# Side-chain swaps in an antibody Fv against the toxin CcdB

The target, toxin CcdB from Sphingomonadales: MARFGVYLLPNGGLVLDCQSDHVDNVGTRLVVPLLPPDDMPAGLPALHPCFDIEGKRLMMATHLAGAVHSRLLKQPVSMLHHHQDRIMRALDILLTGF

The starting Fv: VH: DVQLQESGPSLVKPSQTLSLTCSVTGDSVTNRSWSWIRKFPGNRLEYMGYVDVEGDTDYNPSLKSRISITRDTSKNQYYLDLNSVTTEDTATYYCANFSGRYWGQGTLVTVSA VL: DIVLTQSPATLSVTPGNSVSLSCRASQSVSFLFHWYQQKSHESPRLLIKYASIRVSGIPSRFSGSGSGTDFTLSINSVETEDFGMYFCQQTFDLPATFGGGTKLEIK

Folding the sequences together gives this model.
Amino acid sequence: MARFGVYLLPNGGLVLDCQSDHVDNVGTRLVVPLLPPDDMPAGLPALHPCFDIEGKRLMMATHLAGAVHSRLLKQPVSMLHHHQDRIMRALDILLTGF
Amino acid sequence: DVQLQESGPSLVKPSQTLSLTCSVTGDSVTNRSWSWIRKFPGNRLEYMGYVDVEGDTDYNPSLKSRISITRDTSKNQYYLDLNSVTTEDTATYYCANFSGRYWGQGTLVTVSA
Amino acid sequence: DIVLTQSPATLSVTPGNSVSLSCRASQSVSFLFHWYQQKSHESPRLLIKYASIRVSGIPSRFSGSGSGTDFTLSINSVETEDFGMYFCQQTFDLPATFGGGTKLEIK
């Protein structure tokens, strides 16, 4: 598991790993679900950024951020390092309002 | 469209192994995580375990030494083996993908002497 | 194991009225919480994933809310085809567990 990795959960859902790689021994990772935009039609652009992931347009559902057990995060299907500023902006909005 | 169907015996004697097959159509058995779930008399649901897309398994600890879930990619099937059954294993057994989007019809298995 | 406690065990409702079903987890389950319907002689049907996300094909009269330990399924204007059992499920900690169910029946 790695920060900004996109992982397939057993349920077929995609999640974005947002946790620092320096905090990797606590047994869980902080993740955000990635959902089709139609599931979240009234999103705020900076809070709910969209990304192209494996040919699909997916929205970061930042308000659903939560923990998952690390053993559910095996091999990433994609990496979003190049979007780190947009991802961190969304998390900052969630956590601080700015 | 993904469809699942359970097959196997409806009656098993105590101490024997309960073996069920789930046939998958509409998707490859390697593309999803696949589960076994059972419903006891009285409407209690129990999650038994799953096999993931890489073929790794995760089992309910209450069943740990008795359960095996396997798959056969050439037949597009996955299987439940439950060893050393007792009458307490009498239930309706369902195959389902892990998300719970797709379910088989369920098969009643009675454990009786 | 995480215990999910559903209440009430039975709800009697006249079609057209609205209801809420409660599920409480023995510890936080994050967003990994889901609702199912099971009608007589049918397999379970996933209604809501991640506490609040309605699955494709599920009527808009169904909605889910809550987080952490306290979750609610709401059915606005119950229809006759809605009668049956409702189960909550968590997939945060393994083994995944289900609640004991709420029976929705005609008043």

The site on CcdB includes a loop bearing Pro10 and Asn11, a hydrophobic strand surface around Val31, Pro33, Leu35 and Val68, and the charged helix residues Asp39 and Arg71. Antibody residues are marked VH or VL and numbered sequentially along each chain. All structures and changes in binding here are computed, not measured.

## VL Ala96→Phe

Q: VL Ala96, in CDR-L3, has no stable contact with CcdB. Is VL Ala96→Phe predicted to compromise recognition?

A: Yes, severely, and no reliable complex is modelled. The ring may not fit among its present neighbours.

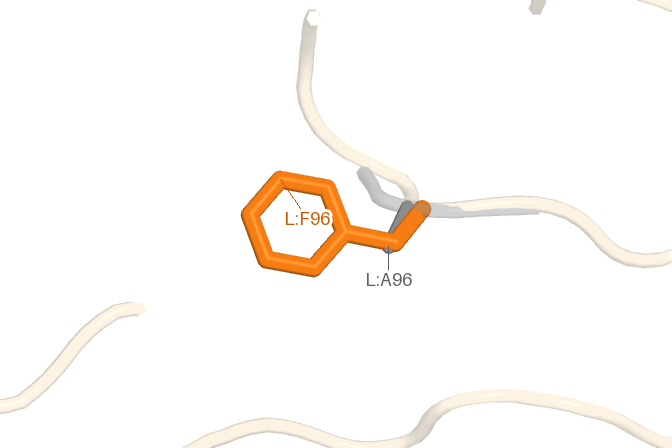
VL Ala96→Phe, with no target residue near enough to draw; close-ups show old side chains in gray, new ones in orange and target residues in blue. Only one of the repeated predictions is pictured each time, with dashes for its possible hydrogen bonds; only those that persist from model to model count as bonds in the text.

## VL Leu94→Phe

Q: VL Leu94, in CDR-L3, grazes the target's Arg71. Does VL Leu94→Phe improve predicted binding?

A: No, it is a large regression, with no dependable binding geometry. That faint contact does little to explain the loss.

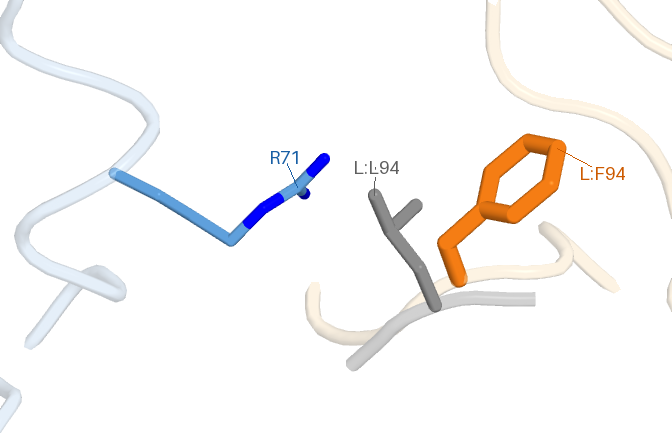
VL Leu94→Phe beside target Arg71.

## VL Ser52→His

Q: VL Ser52, in CDR-L2, brushes the target's Leu64. Is the modelled complex favoured or disfavoured by VL Ser52→His?

A: Strongly disfavoured, and the Fv's placement becomes uncertain. A bulky polar ring may sit poorly beside the leucine.

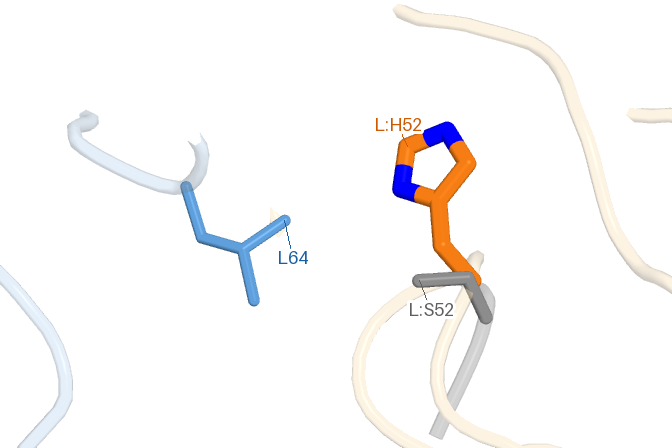
VL Ser52→His beside target Leu64.

## VH Asp56→Tyr + VL Ser30→Val + VL Leu94→Asp

Q: VH Asp56 forms a salt bridge with the target's Lys74, VL Ser30 hydrogen-bonds to its Ala67 backbone, and VL Leu94 grazes Arg71. Do these swaps compromise predicted recognition?

A: Yes, badly, and no credible complex emerges. Tyrosine lacks the charge and valine the hydroxyl for those bonds, though no single swap can be blamed. The starting Fv remains the current lead.

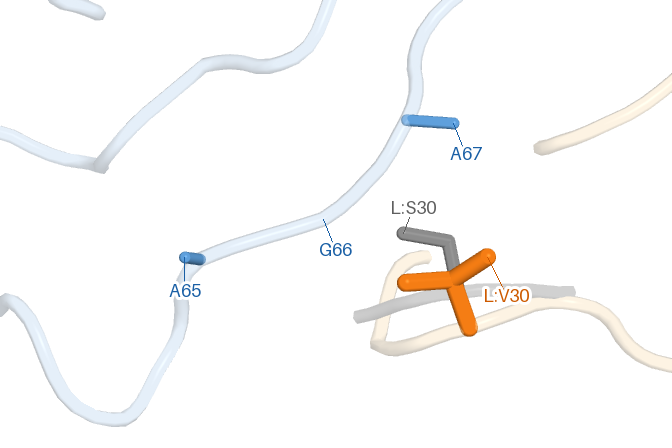
VL Ser30→Val, overlaid on the earlier design's pose, with target Ala65, Gly66 and Ala67.

## VH Phe98→Asn

Q: VH Phe98, in CDR-H3, rests against the target's Pro10 and Asn11. Is VH Phe98→Asn expected to improve binding?

A: Yes, it is a predicted improvement and becomes the current lead. VH Asn98 keeps both contacts and adds a hydrogen bond to the Pro10 backbone, while VH Ser99 loosens from Asn11 and VL Tyr50 loses its hydrogen bond there. A small amide probably suits this loop because it can pair with exposed backbone, as a phenyl ring cannot.

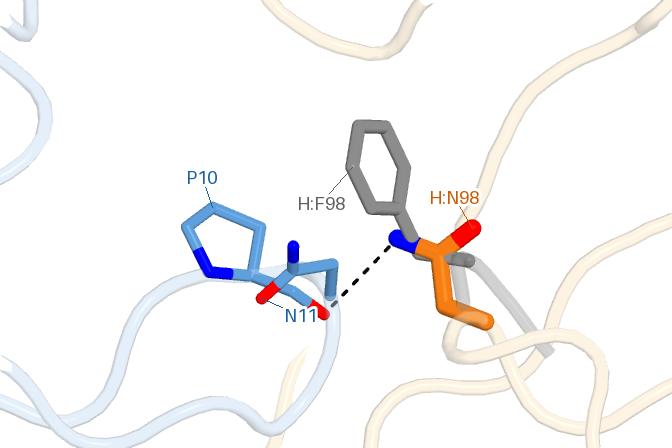
VH Phe98→Asn with target Pro10 and Asn11.

## VH Ser33→Tyr + VH Val53→Pro + VL Ala96→Phe

Q: VH Ser33, in CDR-H1, hydrogen-bonds to the target's Pro10 backbone, while VH Val53 and VL Ala96 make no lasting contact. Do these swaps favour or disfavour the modelled complex?

A: They favour it, and all three enter the current lead. VH Tyr33 gives up the hydrogen bond to lie across Leu8, Leu9 and Pro10, VL Phe96 meets Pro10 and Asn11, and VH Pro53 stays clear of CcdB. VL Thr91 now touches Asn11, and VL Asp93 trades its hydrogen bond to His69 for close contact there and a salt bridge with Arg71.

The two rings plausibly bury more of the loop, but the credit cannot be divided. VL Ala96→Phe fares badly alone in the starting Fv, so its effect seems to depend on its surroundings, perhaps on room left by VH Phe98→Asn.

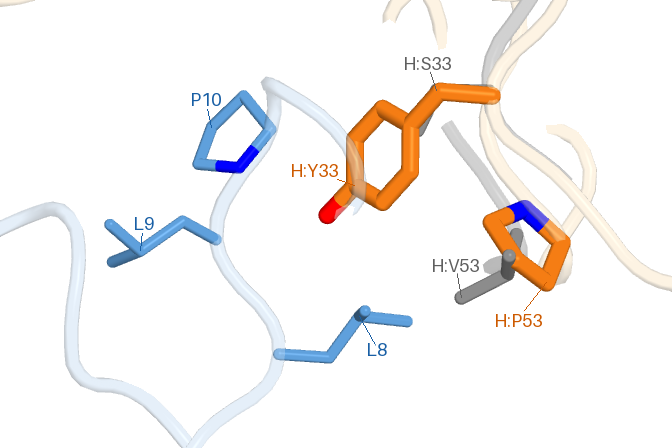
VH Ser33→Tyr + VH Val53→Pro with target Leu8, Leu9 and Pro10.

## VH Glu54→Asp + VL Phe33→Leu + VL Ile53→Val

Q: VL Ile53, in CDR-L2, touches the target's Leu35, Asp39, Met40 and Leu64; VH Glu54 and VL Phe33 have no regular partner on CcdB. Do these swaps compromise predicted recognition?

A: No, it is essentially unaffected, and the current lead stands. VL Val53 reaches only Leu35, and the other two still make no contact. The lost contacts may contribute little.

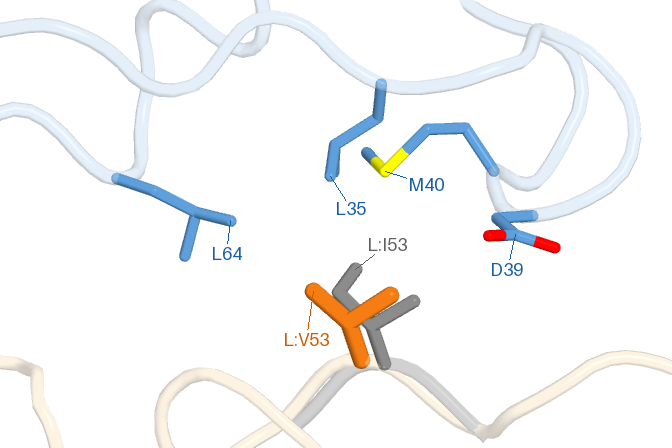
VL Ile53→Val with target Leu35, Asp39, Met40 and Leu64.

## VH Arg101→Leu

Q: VH Arg101, in CDR-H3, does not consistently reach CcdB. Does VH Arg101→Leu improve predicted binding?

A: No, it is neither better nor worse, and the swap is dropped. Leucine also stays off the target, which probably explains the tolerance, although VL Thr91 loses a hydrogen bond to Asn11.

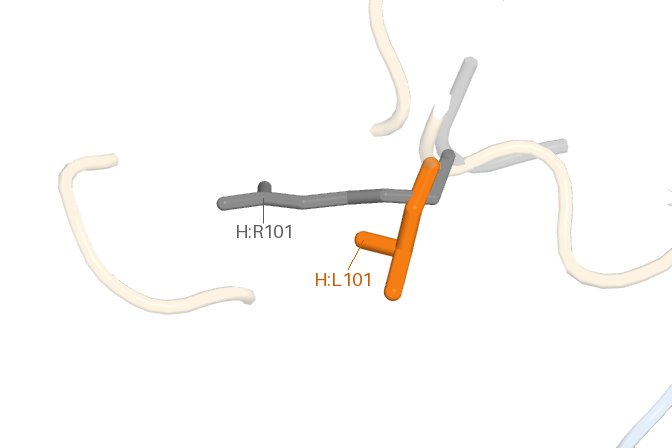
VH Arg101→Leu, with no target residue near enough to draw.

## VL Ser30→Tyr + VL Phe31→Tyr + VL Asp93→Ser

Q: VL Ser30 bonds to the target's Ala67 backbone, VL Phe31 nestles against Val31, Pro33, Gly66 and Val68, and VL Asp93 engages His69 and Arg71. Is the modelled complex favoured or disfavoured by these swaps?

A: Heavily disfavoured, with no trustworthy arrangement found. Crowding at VL 30, a hydroxyl on a hydrophobic patch and loss of the charge facing Arg71 could each contribute.

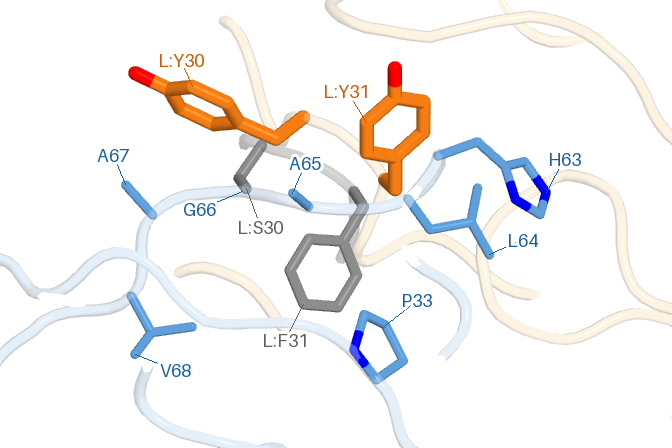
VL Phe31→Tyr + VL Ser30→Tyr with target Pro33 and His63 through Val68.

## VH Tyr33→Phe + VH Tyr50→Arg + VL Ser52→Gly

Q: VH Tyr33 covers the target's Leu8, Leu9 and Pro10, VH Tyr50 leans on Pro10, and VL Ser52 skims Leu64. Are these swaps predicted to compromise recognition?

A: Yes, severely, and the docking is unreliable. Replacing a ring against proline with charged arginine is a plausible cause, but this step does not isolate it.

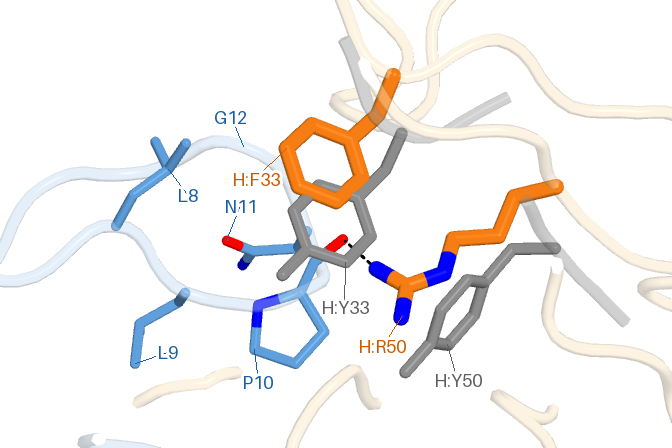
VH Tyr33→Phe + VH Tyr50→Arg with target Leu8 through Gly12.

## VH Ser99→Gly + VL Phe31→Arg + VL Phe92→Arg

Q: VH Ser99 lightly touches the target's Asn11, VL Phe31 occupies the patch around Pro33, and VL Phe92 lies against His69. Does this variant improve predicted binding?

A: No, it regresses sharply and yields no convincing complex. Arginine probably suits neither the hydrophobic patch nor the neighbourhood of positive Arg71, though the swaps' effects cannot be separated.

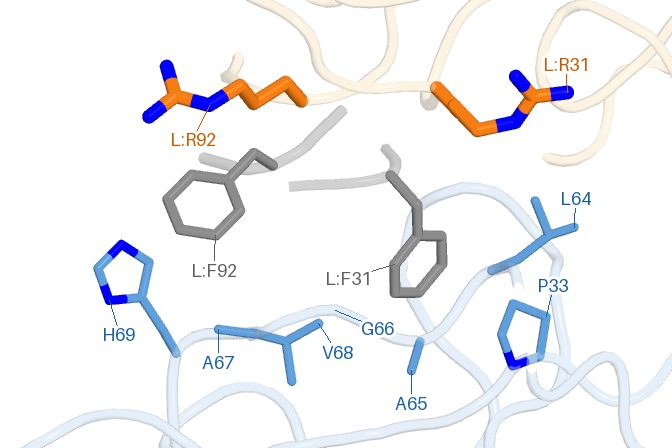
VL Phe31→Arg + VL Phe92→Arg with target Pro33 and Leu64 through His69.

## VL Ser30→Asn + VL Leu32→Phe + VL Tyr50→Ser

Q: VL Ser30 bonds to the target's Ala67 backbone, VL Leu32 brushes Leu9, Asn11, Ala67 and Val68, and VL Tyr50 covers Pro33 and Leu35. Do these swaps favour or disfavour the modelled complex?

A: They strongly disfavour it, leaving the binding mode unresolved. Serine may leave Pro33 and Leu35 uncovered, and phenylalanine may crowd the interface.

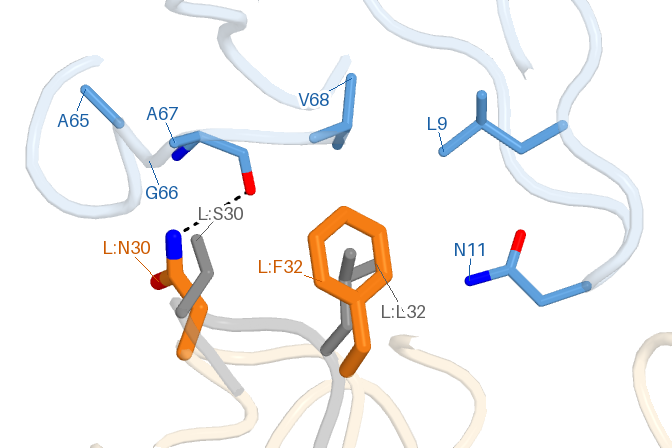
VL Leu32→Phe + VL Ser30→Asn with target Leu9, Asn11 and Ala65 through Val68.

## VL Ile53→Val

Q: VL Ile53 contacts the target's Leu35, Asp39, Met40 and Leu64. Does VL Ile53→Val alone compromise predicted recognition?

A: No, it is about the same, and the current lead keeps isoleucine. Valine loses only Leu64 this time, again suggesting that a slightly shorter hydrophobic side chain suffices.

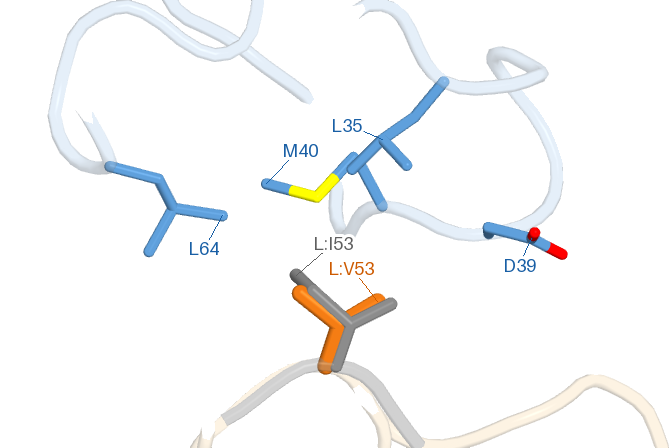
VL Ile53→Val with target Leu35, Asp39, Met40 and Leu64.

## VH Asn31→Arg

Q: VH Asn31, in CDR-H1, has no persistent contact with CcdB. Is VH Asn31→Arg expected to improve binding?

A: No, predicted binding holds level, and the swap is not kept. Arginine finds no partner either, so its charge probably goes unused.

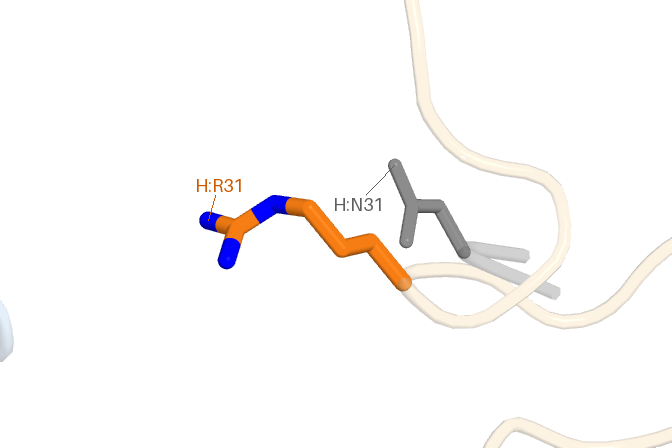
VH Asn31→Arg, with no target residue near enough to draw.

## VL Ser30→Asn + VL Phe31→Trp + VL Tyr50→Pro

Q: VL Ser30 bonds to the target's Ala67 backbone, VL Phe31 sits against Val31, Pro33, Gly66 and Val68, and VL Tyr50 covers Pro33 and Leu35. Is the modelled complex favoured or disfavoured by these swaps?

A: Strongly disfavoured. VL Asn30 preserves the backbone bond, but VL Trp31 shifts to Val15, Pro33 and Leu64, bonding to the Leu64 backbone, and VL Pro50 merely grazes Asn11. VL Asp93 gains a hydrogen bond to His69, while VL Lys49 loses its salt bridge with Asp39, VL Ile53 leaves Leu64 and VH Asn98 leaves Asn11. The new bonds apparently cannot make up for the disrupted contacts.

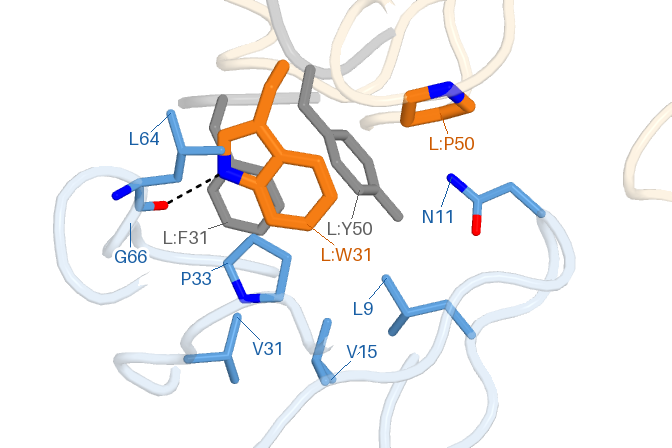
VL Phe31→Trp + VL Tyr50→Pro with target Leu9, Asn11, Val15, Val31, Pro33, Leu64 and Gly66.

## The resulting Fv and its interface

The best design carries VH Ser33→Tyr + VH Val53→Pro + VH Phe98→Asn + VL Ala96→Phe. Its interface is modelled with confidence, and its predicted binding is far better than at the start.

Its sequence: VH: DVQLQESGPSLVKPSQTLSLTCSVTGDSVTNRYWSWIRKFPGNRLEYMGYVDPEGDTDYNPSLKSRISITRDTSKNQYYLDLNSVTTEDTATYYCANNSGRYWGQGTLVTVSA VL: DIVLTQSPATLSVTPGNSVSLSCRASQSVSFLFHWYQQKSHESPRLLIKYASIRVSGIPSRFSGSGSGTDFTLSINSVETEDFGMYFCQQTFDLPFTFGGGTKLEIK

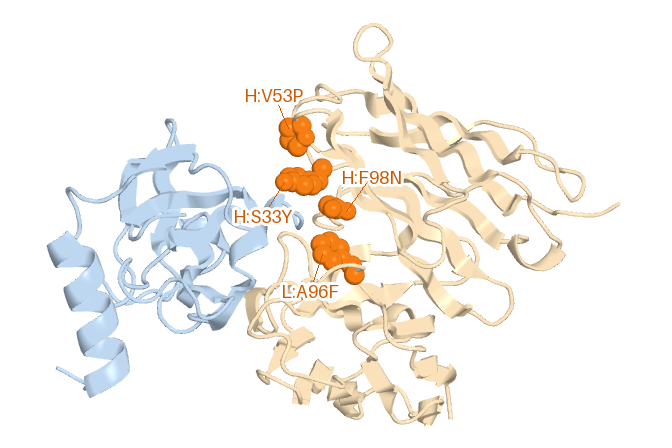
The whole final complex, with CcdB in pale blue, the Fv in pale orange and side chains that differ from the start as orange spheres.

At the target's Leu8 to Asn11 stretch, the predictions favour aromatic rings at VH 33, VH 50 and VL 96, together with a small amide at VH 98 that bonds to the Pro10 backbone. Only that amide's benefit is shown in isolation.

On the hydrophobic strands they favour keeping VL Phe31 and VL Tyr50, with isoleucine or valine at VL 53. Around these, VL Ser30 bonds to the Ala67 backbone, VL Thr91 bonds to Asn11, VL Phe92 meets His69, and VL Lys49 and VL Asp93 offer opposite charges to Asp39 and Arg71.

The predictions argue against histidine at VL 52 and phenylalanine at VL 94. They also discourage replacing VL Ser30, VL Phe31 or either chain's Tyr50, although that evidence comes only from combined swaps. The swaps at VH 31 and VH 101, away from the target, bring no predicted gain.